# Side-chain edits to a minibinder against a Leeuwenhoekiella DUF7793 protein

The surface covered by the binder on its target, a DUF7793 domain-containing protein from Leeuwenhoekiella, was a largely hydrophobic patch of strands and helices, bordered by polar and charged residues. The binder was a helical miniprotein of 75 residues. All structures and binding outcomes described here were predicted, and none rested on a measurement.

Target sequence: MAIDDKYAKMWLADGILYFVYNPIRCIDLPIAEEVVFQRLKLQNGIEYPVLCDLRAVQGATKDARDYLAISGSLLTKAQAFLVKDNYSLSVLNMYLRTTVVKPPTQIFDDENRALAFLSEFRRVI

Starting binder sequence: MSLMEQIYQRLLKEMDPDDRALVLKNEKEVRKGFDGYYEQVAKERGVTKPDEETLDIFRSFLNIIILFMFFAGAR

This is the structural model for those sequences.
Amino acid sequence: MAIDDKYAKMWLADGILYFVYNPIRCIDLPIAEEVVFQRLKLQNGIEYPVLCDLRAVQGATKDARDYLAISGSLLTKAQAFLVKDNYSLSVLNMYLRTTVVKPPTQIFDDENRALAFLSEFRRVI
Amino acid sequence: MSLMEQIYQRLLKEMDPDDRALVLKNEKEVRKGFDGYYEQVAKERGVTKPDEETLDIFRSFLNIIILFMFFAGAR
């Protein structure tokens, strides 16, 4: 099952939710509300580990960031974010080491390493 | 003041006060990342003046850092 929204592509595969932003200069509040609504609709009340690809995004408004900080992690077992450069990754990993983040969250510049992290949170059956 | 510092200070000044406070609270770590990224951009395409195209490159870098700091720190 997949969603090809104007702002992002979303699908479920192997117990992971893939969430890939299209190119966006700035996520504003309407965009943030739309993509969260579509993600929750796709999840149909079920929690998943989420791979969120932000490599095509250049920023977000304060309203959007506040919304995402509250609603962006709804129904997520864990979050792996993809970023495009090592320097932002380095800063953010340092920041995450000193901050309590729920659910478990890590940031990667490599999809395979992100998927390895998320694999710990798939259902055990 | 170096060009790198001029760009950083200009971007810091244009930020929303809440974003600026967050960056300053974590400035040691943010500067390590910013300075490294600046050197990479300077090598790859050059940085000769603080024109809008150049500012946008570094603005995007800081915006992504701020986005994730909100994810982690907004609780």

The binder's third helix lay against target L54, F81, V83 and L92 and the loop containing Q58. Its second helix met target Y87, M94 and Y95 and formed salt bridges with target K62 and R65. Each variant made one edit to the current lead, the best design up to that point, and was compared with it. Edited positions always refer to the binder.

## V to K at position 30

With V changed to K at position 30, the variant was expected to be a far weaker binder than the starting design. The valine, in the second helix, had only grazed target V91. The lysine variant could not be placed reliably on the target, so its contacts offered no explanation, although a charge may have been poorly tolerated beside this nonpolar surface.

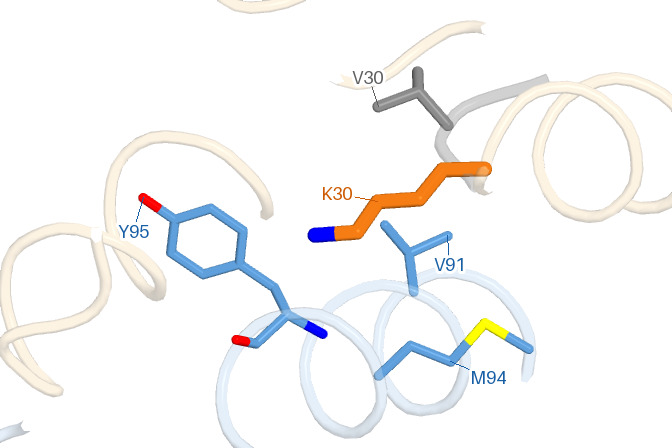
V to K at position 30, overlaid on the earlier design's pose near target V91, M94 and Y95, with the old side chain gray, the new one orange and target residues blue. Only one of the repeated predictions is pictured each time, with dashes for its possible hydrogen bonds; the text follows the consensus of the predictions, so the two can differ.

## D to Q at position 56

Changing D to Q at position 56 left predicted binding about the same. The aspartate, in the third helix, had formed a salt bridge with target R25, whereas glutamine hydrogen-bonded to target R25 and Q58. Binder N63 also gained contact with target G59. One set of polar interactions apparently substituted for another, and the edit was not kept.

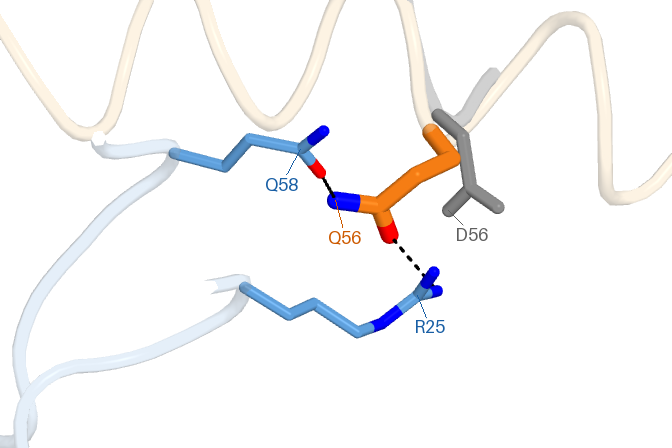
D to Q at position 56, with target R25 and Q58.

## R to Q at position 75

The edit of R to Q at position 75 was expected to give a comparable binder and was set aside. The terminal arginine had brushed target A69, S73 and K102, and glutamine made similarly faint contacts nearby. Neither seemed engaged enough for its charge to matter.

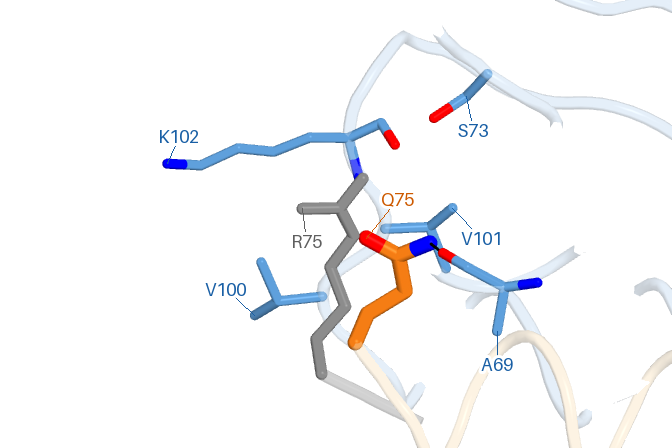
R to Q at position 75, near target A69, S73, V100, V101 and K102.

## N to Q at position 63

Predicted binding was essentially unchanged by N to Q at position 63. Asparagine, in the third helix, had lightly touched target Q58 and G59, while the longer glutamine rested against G59. This closer approach to the loop brought no evident benefit, and the starting design remained the current lead.

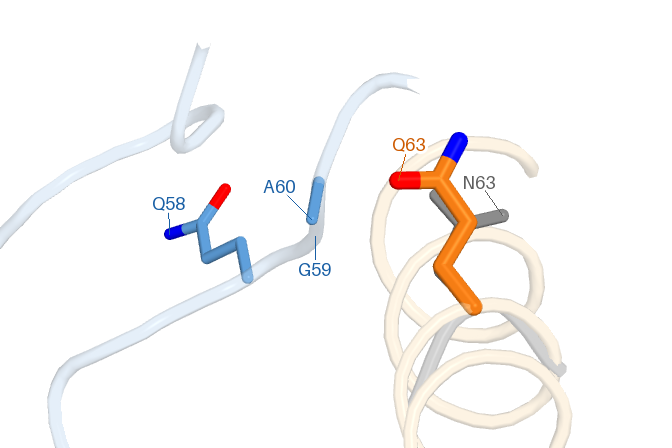
N to Q at position 63, beside target Q58, G59 and A60.

## F to V at position 68

The variant with F changed to V at position 68 was expected to be a far stronger binder and became the current lead. Phenylalanine had reached from the third helix to target L54, F81, V83, L92 and I107, of which valine retained only F81 and L92. Binder N63 and F71 gained contacts with target G59 and G72, respectively, while target Y95 lost its backbone hydrogen bond with binder M69 and its packing with binder A72. The ring may have been too bulky for this hydrophobic site, with valine letting the helix settle more comfortably.

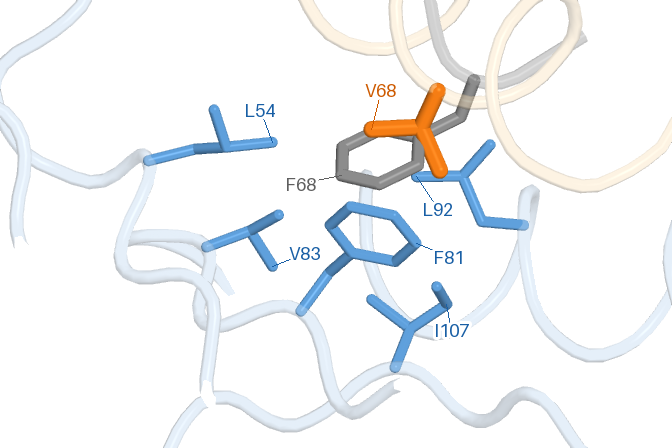
F to V at position 68, among target L54, F81, V83, L92 and I107.

## L to I at position 67

A weaker binder was expected from L to I at position 67. Leucine, in the third helix, had lain against target L54, A60 and R65, and isoleucine exchanged L54 for G59. Binder I64 also lost target Q58, and binder F71 lost target G72. Because the two side chains are isomers, the result pointed to shape as the cause.

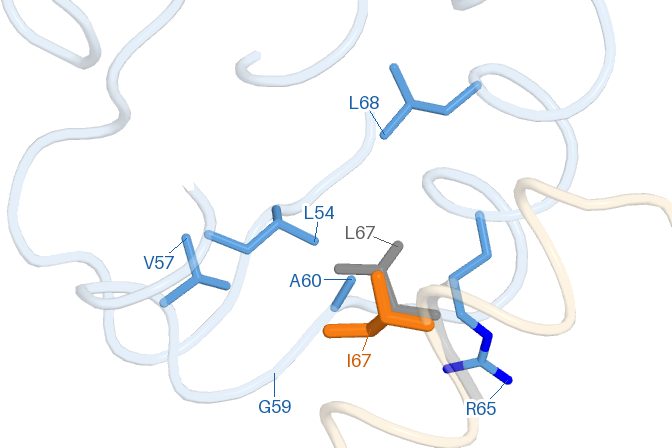
L to I at position 67, with target L54, G59, A60 and R65.

## L to V at position 67

Changing L to V at position 67 was also expected to weaken binding, so leucine stayed. Like isoleucine, valine met target G59, A60 and R65 but missed L54, and several neighboring contacts rearranged. Both replacements branch next to the backbone, which suggested that leucine's more distant branch was better placed to reach the target strand region around the hydrophobic patch.

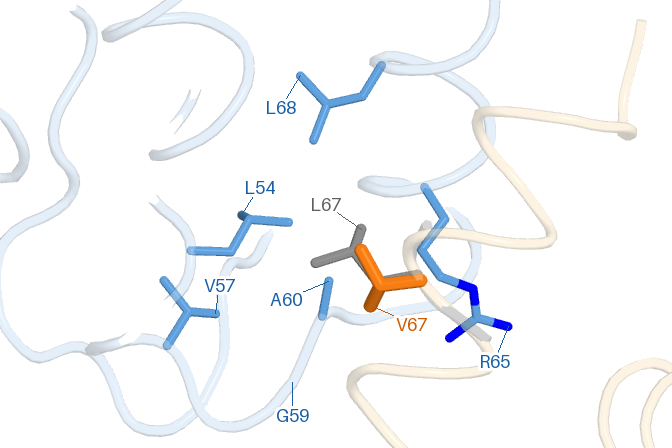
L to V at position 67, with target L54, G59, A60 and R65.

## G to D at position 33

The edit of G to D at position 33 was expected to make a much weaker binder and was dropped. Glycine, in the second helix, had sat just within reach of target Y87 and V91. Aspartate pressed against target S88 and hydrogen-bonded to its backbone, but the binder shifted, and its Y37 and Q40 both lost target Y87. There was probably too little room for this side chain in the original arrangement.

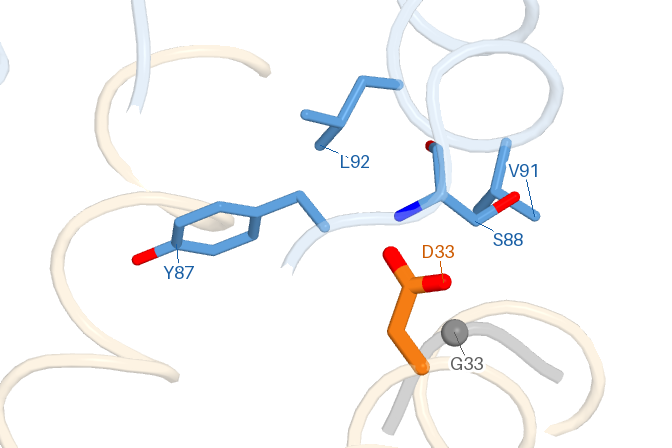
G to D at position 33, facing target Y87, S88, V91 and L92.

## A to R at position 72

With A changed to R at position 72, a far weaker binder was expected, and the current lead stood. Alanine, late in the third helix, had made glancing contact with target L96, V101 and T105. No dependable binding arrangement emerged for arginine, so a mismatch between its long, charged side chain and these mostly nonpolar neighbors could only be inferred.

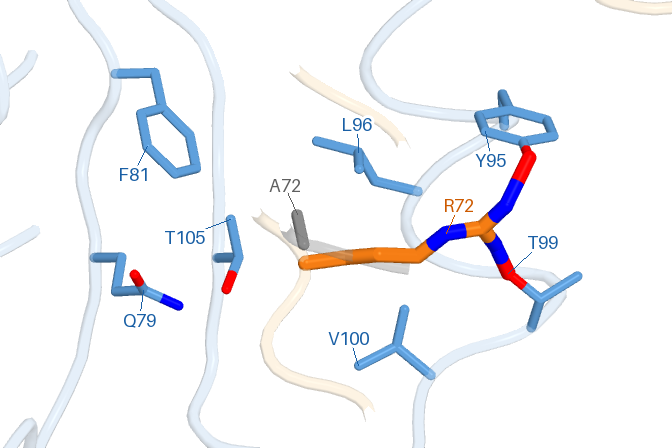
A to R at position 72, near target F81, Y95, L96, T99 and T105.

## I to F at position 64

Changing I to F at position 64 gave a variant expected to bind more weakly, and it was not retained. Isoleucine, in the third helix, had rested on target V57 and Q58, whereas phenylalanine reached target L54, V83 and S88. Binder Y37 and F61 lost target D85, and binder S60 lost target Q58. Accommodating the ring appeared to disturb the surrounding interface.

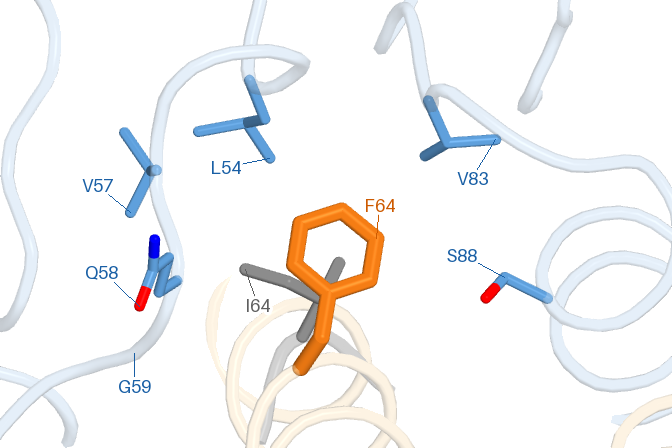
I to F at position 64, among target L54, V57, Q58, V83 and S88.

## F to R at position 70

The variant carrying F to R at position 70 was expected to be a weaker binder and was discarded. Phenylalanine, in the third helix, had lain along target K62 and R65. Arginine formed a salt bridge with target D66 but brought its positive charge close to both basic residues. Repulsion and the loss of aromatic packing plausibly outweighed the new pairing.

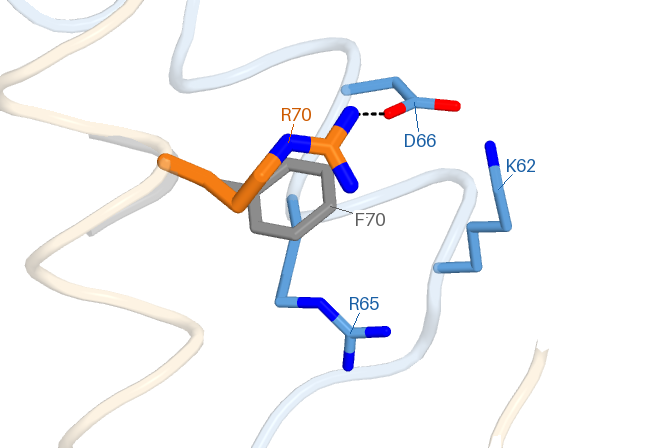
F to R at position 70, beside target K62, R65 and D66.

## I to R at position 64

Weaker binding was predicted for I to R at position 64, leaving the current lead unchanged. In place of isoleucine's contacts with target V57 and Q58, arginine paired with target D85 while approaching the like charge of target K84. Binder Y37, S60 and F61 lost the same contacts as with phenylalanine here, suggesting that bulk was a shared problem.

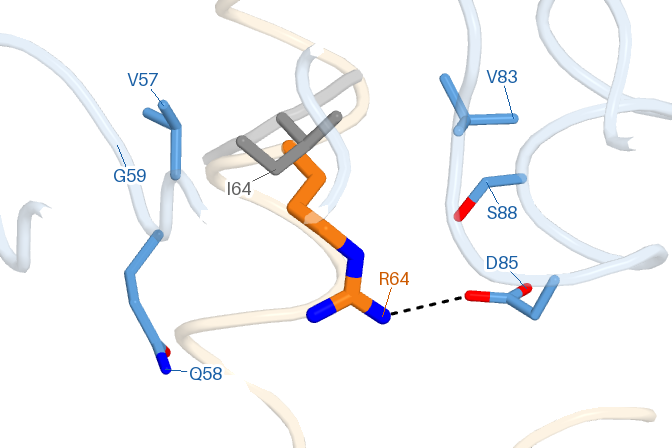
I to R at position 64, with target V57, Q58, V83, D85 and S88.

## F to Y at position 70

The edit of F to Y at position 70 was expected to give a stronger binder, and it joined V68 in the current lead. Where phenylalanine had contacted target K62 and R65, tyrosine lay against R65 and D66, and binder D16 gained contact with target K62. Tyrosine may have suited this charged edge by keeping the ring and adding polarity without arginine's positive charge.

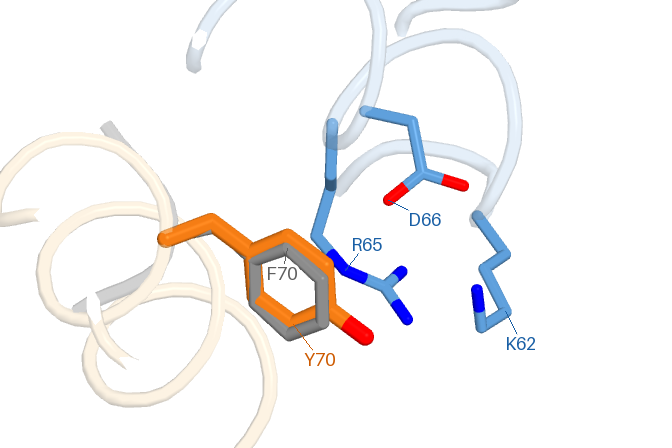
F to Y at position 70, beside target K62, R65 and D66.

## A to L at position 72

Changing A to L at position 72 was expected to strengthen binding, and the edit was carried forward with V68 and Y70. In the preceding lead, alanine had rested against target Y95. Leucine kept that contact, added target L96, V101 and T105, and made a backbone hydrogen bond with target T99. Binder V68 lost target F81, and binder F71 lost target G72. Leucine seemed to repay those losses by filling a nonpolar space that had not suited arginine.

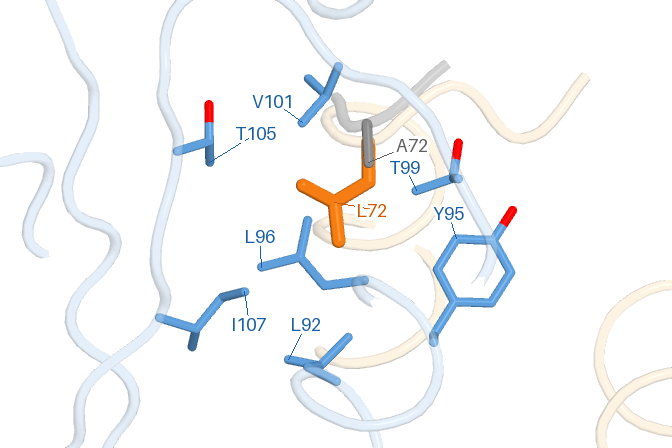
A to L at position 72, among target Y95, L96, T99, V101 and T105.

## I to M at position 65

A much weaker binder was expected from I to M at position 65, so isoleucine was retained. Both side chains reached from the third helix to target S88 and V91, and the variant even gained contacts elsewhere, including one between binder L72 and target I107. The contacts did not explain this result.

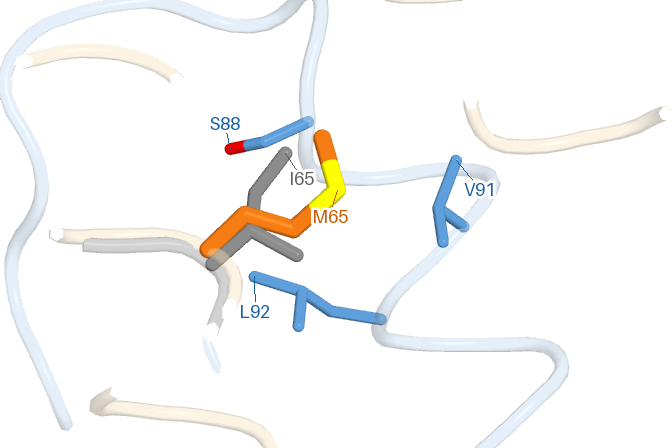
I to M at position 65, facing target S88, V91 and L92.

## Q to V at position 40

The variant with Q changed to V at position 40 was expected to bind about as well as the current lead and did not replace it. Either residue, in the second helix, leaned on target Y87. That contact apparently did not depend on glutamine's amide group.

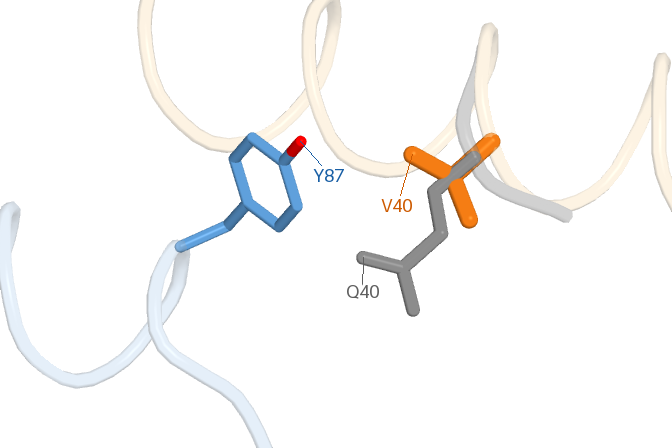
Q to V at position 40, next to target Y87.

## D to R at position 19

The edit of D to R at position 19 was expected to produce a far weaker binder and was rejected. Aspartate, early in the second helix, had formed a salt bridge with target R65. The arginine variant had no trustworthy placement, but reversing the charge presumably turned an attraction into a repulsion.

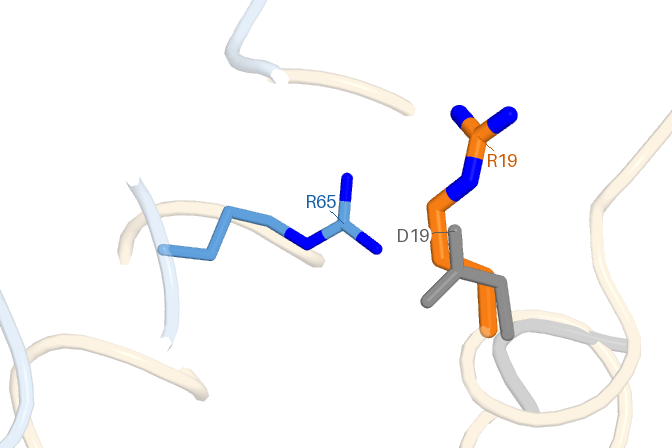
D to R at position 19, with target R65.

## I to G at position 64

Little change in binding was predicted for I to G at position 64, and isoleucine stayed. Glycine gave up the packing against target V57 and Q58 and made no lasting contact. Binder N63 also lost its hold on target Q58 and G59, while binder Y70 gained target K62. Although phenylalanine and arginine had been tried on an earlier lead, the comparison suggested that this position tolerated less bulk more readily than more.

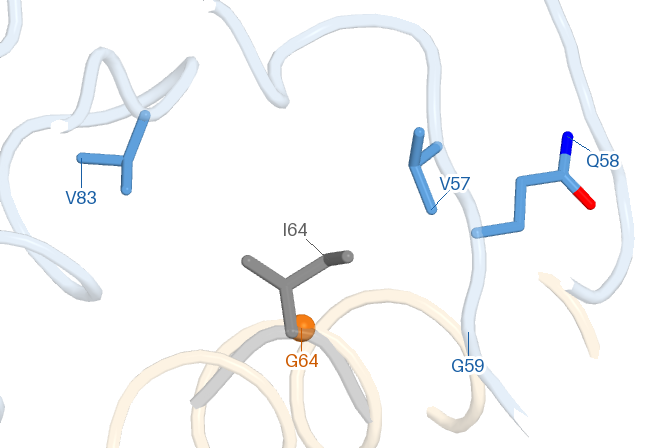
I to G at position 64, near target V57, Q58, G59 and V83.

## D to Q at position 16

Changing D to Q at position 16 was expected to give an equally strong binder, or nearly so, and the edit was not adopted. In the current lead this loop aspartate only skimmed target K62, whereas glutamine packed against it. Closer contact may have offset the lost charge, or the position may simply have contributed little.

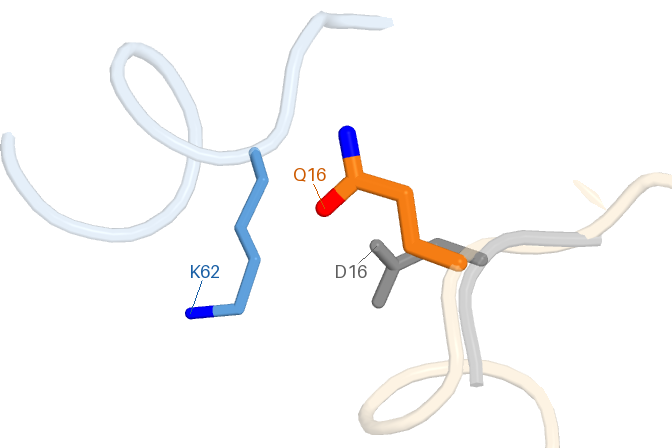
D to Q at position 16, beside target K62.

## The combined edits at positions 68, 70 and 72

The best design overall carried F to V at position 68, F to Y at position 70 and A to L at position 72. It was expected to be a far stronger binder than the starting design, and its interface was modelled with confidence.

Final binder sequence: MSLMEQIYQRLLKEMDPDDRALVLKNEKEVRKGFDGYYEQVAKERGVTKPDEETLDIFRSFLNIIILVMYFLGAR

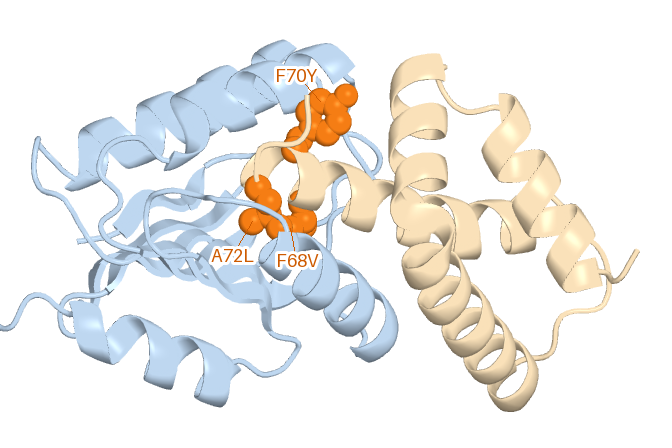
The final complex, with the target pale blue, the binder pale orange and the edited side chains V68, Y70 and L72 as orange spheres.

The predictions favored a third helix whose hydrophobic side chains matched the target in size and shape: compact valine at position 68, leucine at 72 to reach target L96 and V101, leucine over isoleucine or valine at 67, and isoleucine over methionine at 65. Binder F61, M69 and F71 also carried contacts but were not varied. At the charged edge around target R65, the predictions favored an acidic residue at position 19 and an uncharged aromatic one, preferably tyrosine, at 70.

They disfavored positive charge at positions 19, 30, 70 and 72, larger side chains at 64, and aspartate in place of glycine at 33. Positions 16, 40, 56, 63 and 75 were indifferent to the edits tried. Added contacts alone were a poor guide, since new hydrogen bonds and salt bridges also appeared in variants expected to bind more weakly. The favored side chains appeared to be those that fitted the available space and respected the neighboring charges.